# Edit by edit: a minibinder on a NUDIX domain protein

Target, a NUDIX domain protein from Rhodobacterales: MEFSGAKLALFIGDDLLVVQRDDKAEIPYPGHWDLMGGGREGEEKPEDCALREAWEEVGLKIPEGDICWSRSYSRPRGLVWFFVTRQPPELVKQIKLGDEGQCWSLMAPEDYCGHELAVPHLAQRLQDYLDEAGTA

Starting binder, a 94-residue minibinder: MDEFEKLIEKLKKKKGNEDLKEEIIELFKTTYKIIEERLKEGKISKEEYEEAMKELLKFMKEAIENADSGDEKEFKKIIIKTQELMAEVLGEDV

Predicted starting complex, target first:
């Protein structure tokens, strides 16, 4: 069973770390708030894909053992994975935005799920997590 | 004039919110160009190209059907669908 990419909902304290996509016409969701993640490289497993992207995009090294929730979703190009991690508030000091994206922000998860500029399928997947964790 | 260009011209002639119309027309043109380029580069198959173009034309027809309503909600839904298609064609639909 092949996967094509992975996303990571990375909480710093109670807020979700989001990165604003470049505002240019040749990419999907220009100017939208995105989560860490991207396409599979080589033979990496889904967790490594998401964590590699977090390092590349925002300079954060997150241990695999800190992933607290995962779910796969079917897409035309294969499975995609959605992971959640919760990190202490002081991790915010380590953020270093990479070459992609305009800026980063910390956003309450409820605000992301209702945000006009959230990437819609990621907002829904985050809501799936919140629905499941909220009943716990 | 191919079907894509005919649908663009039809949409331009429709009444409605001109700013949203201009936005969605630019999105359709950009998406069309990307689908063409990805096939030319060998990044998508001929079957993927045909399916993507079929979906793009479908969304354009939906925009034409909804152009006169003034209901921005329906146009915004079509914009989102088209952006999803662009992400799929670029391999960025994660």
């Amino acid at each position: 069973m092949e996967f094509s990419g992975a996303k990571l909902a990375l909480f710093i304290g109670d807020d979700l770390l989001v990165v604003q996509r470049d505002d240019k016409a040749e990419i999907p969701y220009p100017g939208h708030w995105d989560l860490m993640g991207g396409g599979r490289e080589g033979e990496e497993k889904p967790e490594d894909c998401a964590l590699r992207e977090a390092w590349e995009e925002v300079g954060l090294k997150i241990p695999e053992g800190d992933i607290c929730w995962s779910r796969s979703y079917s897409r035309p190009r294969g499975l995609v994975w959605f992971f959640v991690t919760r990190q202490p508030p002081e991790l915010v000091k380590q953020i270093k935005l990479g070459d992609e994206g305009q800026c980063w922000s910390l956003m309450a998860p409820e605000d992301y799920c209702g945000h006009e500029l959230a990437v819609p399928h990621l907002a829904q997947r985050l809501q799936d997590y919140l629905d499941e964790a909220g009943t716990a | 004039m191919d079907e894509f260009e005919k649908l663009i011209e039809k949409l331009k002639k429709k009444k409605g919110n001109e700013d949203l119309k201009e936005e969605i027309i630019e999105l359709f043109k950009t998406t069309y160009k990307i689908i063409e380029e990805r096939l030319k580069e060998g990044k998508i198959s001929k079957e993927e190209y045909e399916e993507a173009m079929k979906e793009l034309l479908k969304f354009m027809k939906e925009a034409i059907e909804n152009a006169d309503s003034g209901d921005e909600k329906e146009f915004k839904k079509i914009i989102i669908k088209t952006q999803e298609l662009m992400a799929e064609v670029l391999g960025e639909d994660v």

Where does the binder sit? Its helix 4 runs along the target loop holding I27, P28 and Y29. On that helix, Q83 packs against Y29, M86 against I27 and P28, A87 and L90 against P28, E88 against P76, and I80 against P120, while K76 pairs with E116. In the tail that follows, E92 forms a salt bridge with R21, and the backbone of D93 hydrogen-bonds to R75. V94, the last residue, packs among G5, A6, K7, G38 and V80, and its backbone bonds to H121.

How is each edit judged? Both the structures and the outcomes are computed at the modelled interface; none is measured. Whether any of these designs really binds is unknown.

## 1. E84Q, M86D, E88D

What happens when three helix 4 residues change together? In the starting design, the first running best, E84 only grazes the target's Y29, M86 packs on I27 and P28, and E88 packs on P76.

Prediction: a large predicted loss, so the running best stays. The model no longer places these residues reliably. Aspartate is shorter than methionine and charged, so it probably cannot replace M86 against I27 and P28, though the variant does not separate the three edits.

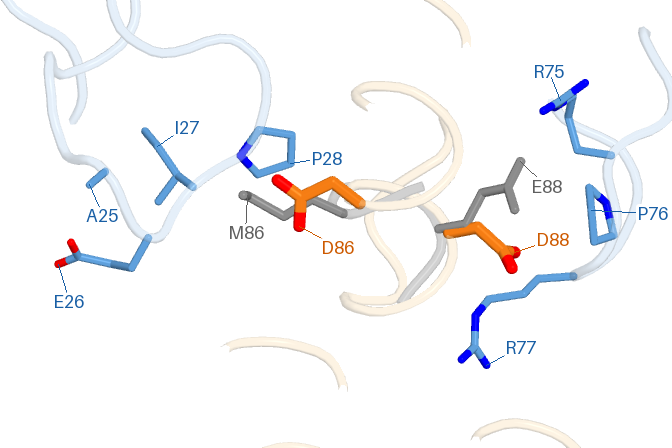
Close-up of M86D and E88D with target residues I27, P28 and P76; old side chains gray, new ones orange, target blue. Only one of the repeated predictions is pictured each time, with dashes for its possible hydrogen bonds; the discussion ignores those that don't recur across predictions.

## 2. E92R

What if the charge at tail position 92 is reversed? E92 forms a salt bridge with the target's R21.

Prediction: binding is far weaker by the calculation, and the edit is dropped. R92 makes only slight contact with I27. The likely reason is charge: arginine cannot pair with R21 as glutamate does. This edit is alone, so the loss belongs to it.

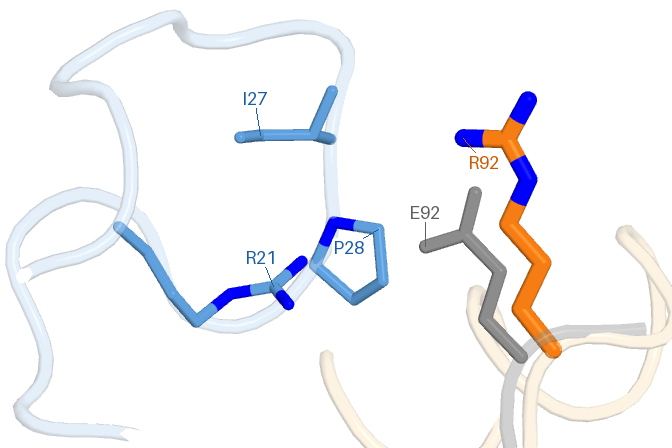
Close-up of E92R with target residues R21, I27 and P28.

## 3. L39F, Q83N, M86Q

Can helix 4 take two new polar side chains while helix 2 takes a larger one? L39 has no steady target contact, Q83 packs on Y29, and M86 packs on I27 and P28.

Prediction: strongly disfavored by the calculation; the running best is unchanged. No dependable placement remains for the edited residues. Glutamine's polar end may suit I27 and P28 less well than methionine, but the edits come together and none can be blamed alone.

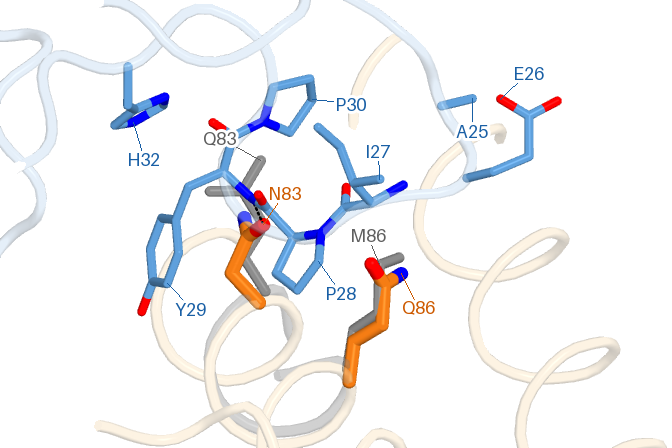
Close-up of M86Q and Q83N with target residues I27, P28 and Y29.

## 4. E88Y

What does an aromatic residue do at position 88? E88, on helix 4, packs on the target's P76.

Prediction: a predicted gain, and E88Y joins the running best. Y88 packs on both P76 and R77, and its backbone hydrogen-bonds to R77. Nearby, the Q83 side chain now bonds to the backbone of Y29. Tyrosine's larger aromatic side chain probably offers P76 and R77 more surface than glutamate does.

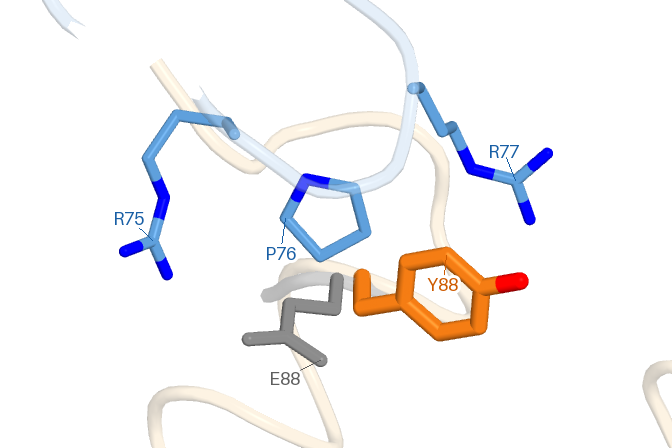
Close-up of E88Y with target residues R75, P76 and R77.

## 5. I34V, Q83Y, Y88I

Can the new tyrosine give way to isoleucine if position 83 becomes tyrosine? I34, on helix 2, packs on the target's E26. Q83 packs on Y29 and bonds to its backbone, and Y88 packs on P76 and R77.

Prediction: predicted affinity increases, and all three edits are carried forward. Y83 reaches P28, Y29 and P30. I88 keeps P76 and the backbone bond to R77 but no longer packs on R77, and V34 only brushes E26. The broader contact at 83 may outweigh what is given up elsewhere, though no edit is isolated.

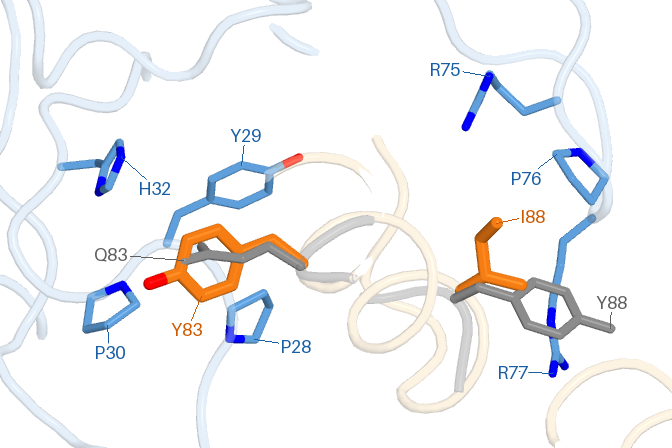
Close-up of Q83Y and Y88I with target residues P28, Y29, P30, P76 and R77.

## 6. I44W, E48W, A87H, I88Q

What if bulk arrives at several places at once? I44 lightly touches the target's R77, and E48, on helix 3, forms a salt bridge with it. A87 packs on P28, while I88 packs on P76 and bonds to R77 through its backbone.

Prediction: a large predicted loss; the running best holds. The binder has no reliable placement here. Histidine is much bigger than alanine and may crowd P28, but four simultaneous edits leave the cause open.

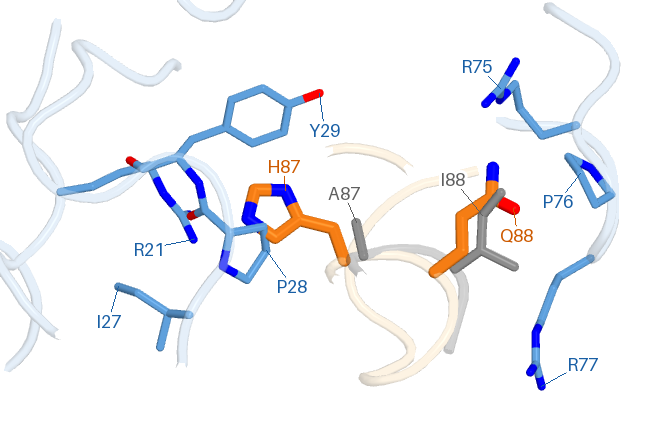
Close-up of I88Q and A87H, laid onto the earlier design's pose, with target residues P28, P76 and R77.

## 7. E26R, Y83N, I88Y

Does tyrosine at 88 work alongside asparagine at 83? E26, on helix 2, has no steady target contact. Y83 packs on P28, Y29 and P30, and I88 packs on P76.

Prediction: binding is weaker by the calculation, so the running best stays. Y88 regains R77, and R26 still finds no steady partner. N83 bonds through its side chain to the Y29 backbone but no longer packs on P28 or P30. That lost packing, expected of a smaller side chain, is a possible cost.

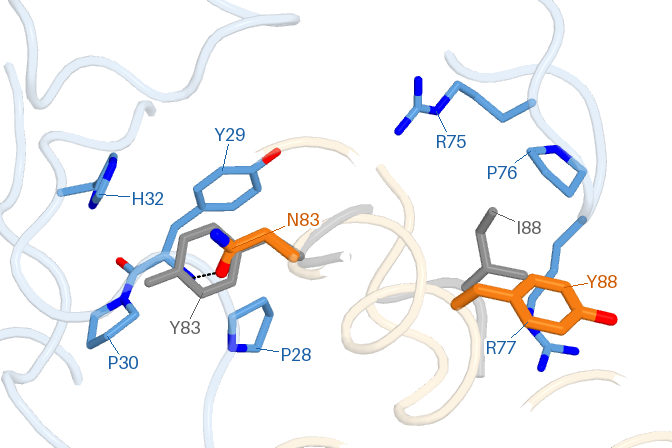
Close-up of Y83N and I88Y with target residues P28, Y29, P30, P76 and R77.

## 8. D19K, Y83N, E84D

What if asparagine at 83 is paired with a shorter acid at 84? D19, on helix 2, has no steady target contact. Y83 packs on P28, Y29 and P30, and E84 only grazes Y29 and R75.

Prediction: essentially no change, and the running best is kept. N83 again holds Y29 alone, while D84 hydrogen-bonds to Y29 and forms a salt bridge with R75. The new charge pairing may offset the packing lost at 83.

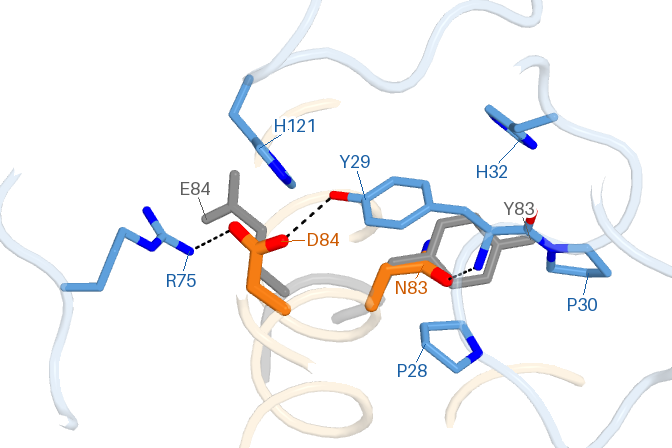
Close-up of Y83N and E84D with target residues P28, Y29, P30 and R75.

## 9. E26R, E84D, I88Y

And if Y83 stays while 26, 84 and 88 change? E26 has no steady contact, E84 grazes Y29 and R75, and I88 packs on P76 with a backbone bond to R77.

Prediction: favored by the calculation, and all three edits enter the running best. D84 bonds to Y29 and pairs with R75, Y88 packs on P76 and R77, and V94 gains a backbone bond to R125. R26 still has no steady contact. The acid paired with R75 is a plausible contributor, not an isolated one.

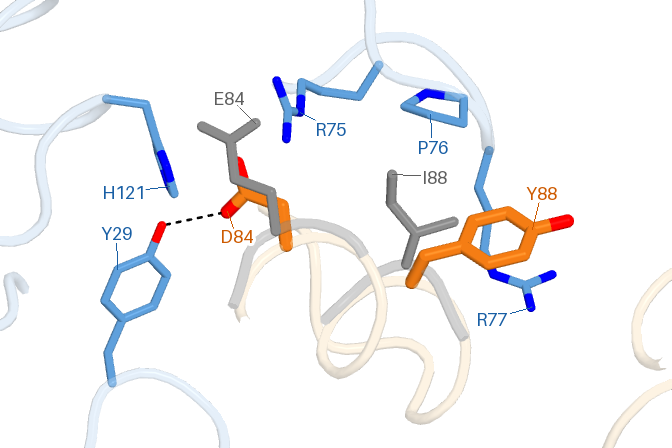
Close-up of I88Y and E84D with target residues Y29, R75, P76 and R77.

## 10. Y83V, M86F, Y88D

Can helix 4 swap its two tyrosines and its methionine? Y83 packs on P28, Y29 and P30, M86 on I27 and P28, and Y88 on P76 and R77.

Prediction: predicted affinity decreases sharply, and the edits are set aside. None of the three residues is placed with confidence. Aspartate lacks the aromatic surface Y88 offers P76 and R77, which may contribute, but the edits cannot be separated.

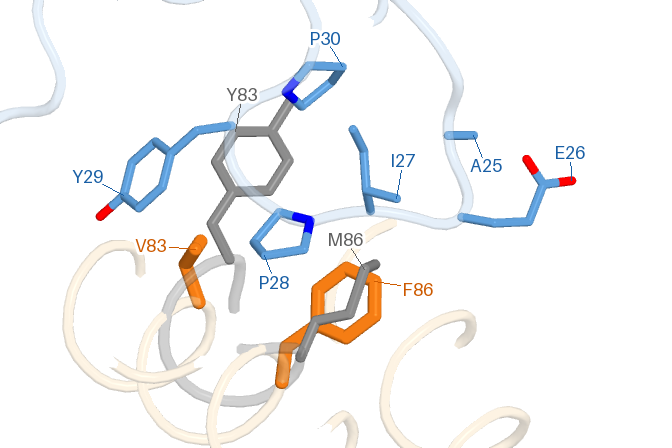
Close-up of M86F and Y83V with target residues I27, P28, Y29 and P30.

## 11. V34I, Y83F, D93G

What if Y83 loses only its hydroxyl while the tail loses an acid? V34 brushes the target's E26, Y83 packs on P28, Y29 and P30, and D93 forms a salt bridge with R75.

Prediction: a predicted loss; the running best is unchanged. F83 keeps all three of its neighbors, and I34 packs on E26. G93 makes only slight contacts, and D84 loses its salt bridge with R75 too. Glycine has no charge to offer R75, a likely part of the loss.

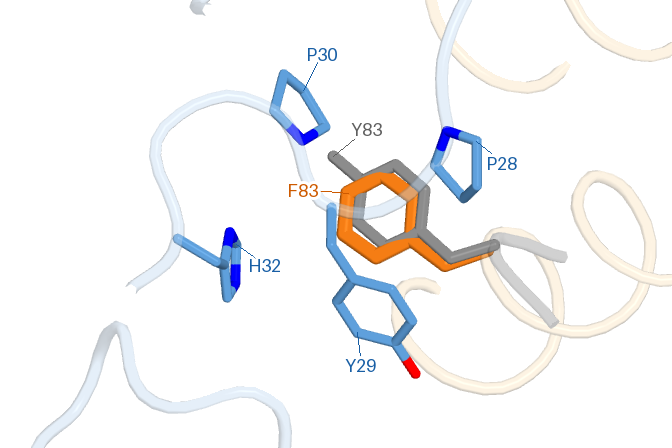
Close-up of Y83F with target residues P28, Y29 and P30.

## 12. Y83I, M86H, Y88L

Would aliphatic residues at 83 and 88 suit a histidine between them? Y83 packs on P28, Y29 and P30, M86 on I27 and P28, and Y88 on P76 and R77.

Prediction: binding is much weaker by the calculation, and nothing is carried forward. The edited residues have no trustworthy placement. Histidine is more polar than methionine and may suit I27 and P28 poorly, but the variant does not isolate it.

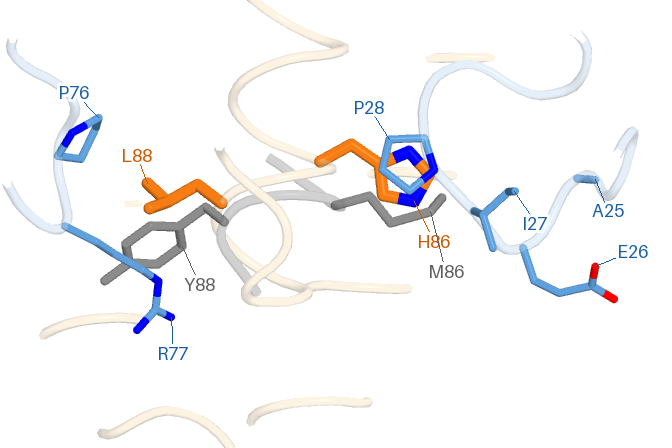
Close-up of M86H and Y88L with target residues I27, P28, P76 and R77.

## 13. I80Y, D84N, A87M, V94L

Do larger side chains at 80, 87 and 94 help if 84 loses its charge? I80 packs on P120, A87 on P28, and V94 among G5, A6, K7, G38 and V80. D84 bonds to Y29 and pairs with R75.

Prediction: strongly disfavored, and the running best stays. Y80 gains contacts with Y29, H32 and E116, and M87 adds Y29. L94 loses A6 and V80, and N84 keeps Y29 but not the salt bridge, as expected of a neutral side chain. With so many contacts present, the list does not fully explain so large a loss.

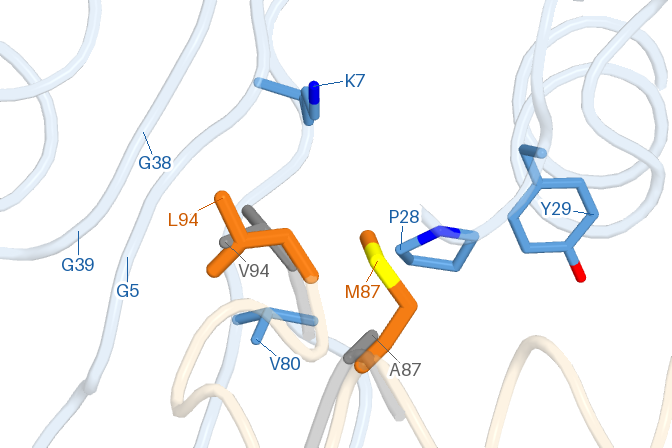
Close-up of V94L and A87M with target residues G5, K7, P28, Y29, G38 and V80.

## 14. I80T

What does a smaller, more polar residue do at 80 on its own? I80 packs on P120.

Prediction: almost no difference, so the running best is retained. T80 still packs on P120, and its backbone bonds to Y29. Keeping the P120 contact probably explains the small effect.

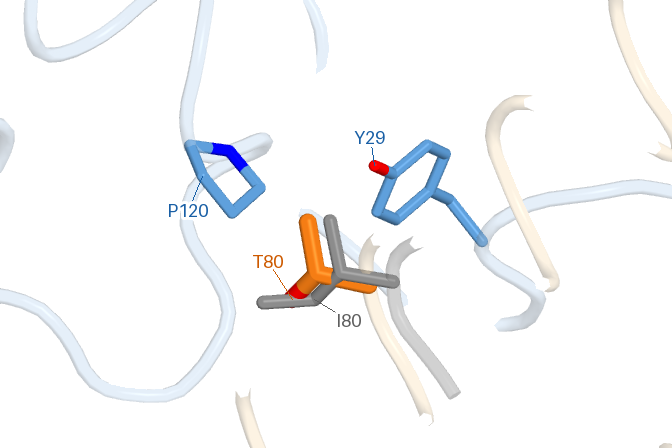
Close-up of I80T with target residues Y29 and P120.

## 15. T30G, I80T, Y83N, G91E

Can I80T return with three companions? T30, on helix 2, packs on E26, I80 on P120, and Y83 on P28, Y29 and P30. G91, in the tail, grazes R77.

Prediction: a predicted gain, and all four edits are carried forward. N83 bonds to the Y29 backbone, E91 packs on R77, and R26 now pairs with D23. G30 and T80 touch the target only lightly, and E48 loses its salt bridge with R77. Placing an acid near R77 may help, but the gain belongs to the group.

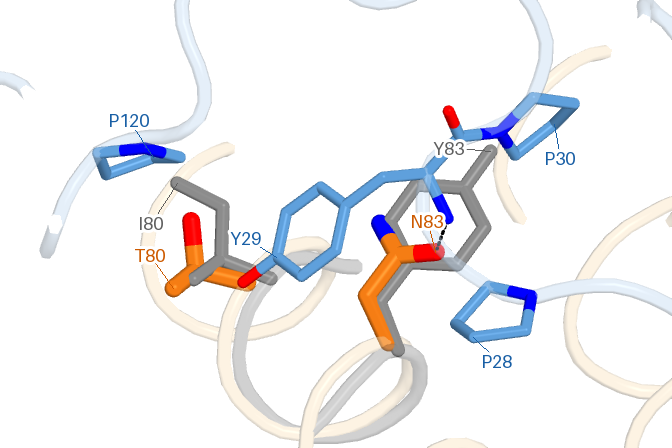
Close-up of Y83N and I80T with target residues P28, Y29, P30 and P120.

## 16. R26Q, D84F, D93E

What if three charged positions change together? R26 forms a salt bridge with D23, while D84 and D93 each form one with R75.

Prediction: a large predicted loss, and the running best remains. Q26 only grazes A25, F84 packs on R75, and E93 packs on R75 and P76. All three salt bridges are gone. Neutral side chains at 26 and 84 cannot replace that pairing, a likely reason for the loss.

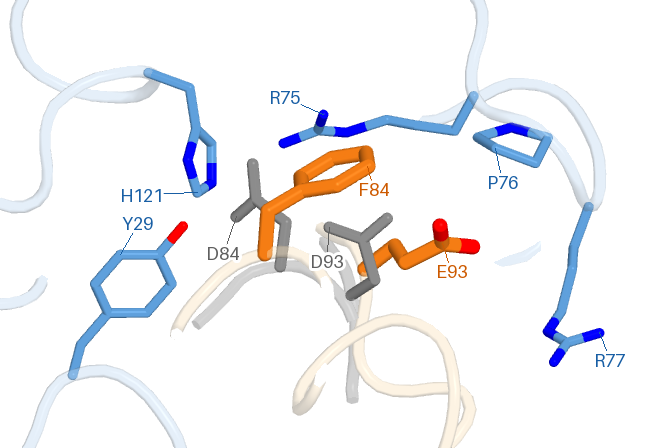
Close-up of D93E and D84F with target residues Y29, R75, P76 and R77.

## Which design leads at the end?

The variant from question 15 is the overall best, with a large predicted gain over the start. It carries E26R, T30G, I34V, I80T, Q83N, E84D, E88Y and G91E.

Final binder: MDEFEKLIEKLKKKKGNEDLKEEIIRLFKGTYKVIEERLKEGKISKEEYEEAMKELLKFMKEAIENADSGDEKEFKKIITKTNDLMAYVLEEDV

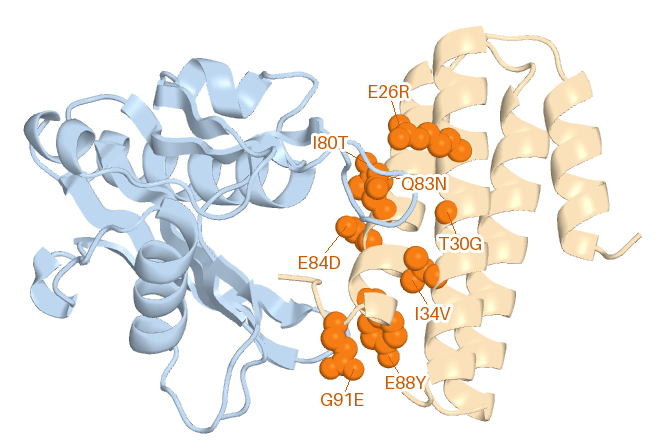
The whole final complex, target pale blue and binder pale orange, with side chains that differ from the start as orange spheres.

## What does this target want from a binder?

The predictions favor a helix that meets I27, P28 and Y29, flanked by well-placed charges. At 86, methionine is the safe choice: every variant replacing it ranks far worse, though never with that edit alone. Alanine at 87 likewise survives, while histidine and methionine appear only in losing groups.

At 88, tyrosine has the clearest support, since E88Y gains by itself. Isoleucine is also workable in company, whereas aspartate, glutamine and leucine appear only in heavy losses. Position 83 is more flexible: glutamine, tyrosine and asparagine each feature in a running best, so its neighbors seem to matter.

For R75, the predictions favor aspartate at 84 and 93; the neutral replacements tried there, and glutamate at 93, all fall in losing groups. An acid at 92 is favored near R21, where arginine alone is costly. Arginine at 26 can pair with D23, and glutamate at 91 suits R77, though neither is isolated. Valine at 94 fits its pocket, with leucine tried only in a losing group, and position 80 tolerates isoleucine or threonine.

Above all, the predictions advise against positive charge facing R21, loss of the acids facing R75, and casual changes to M86.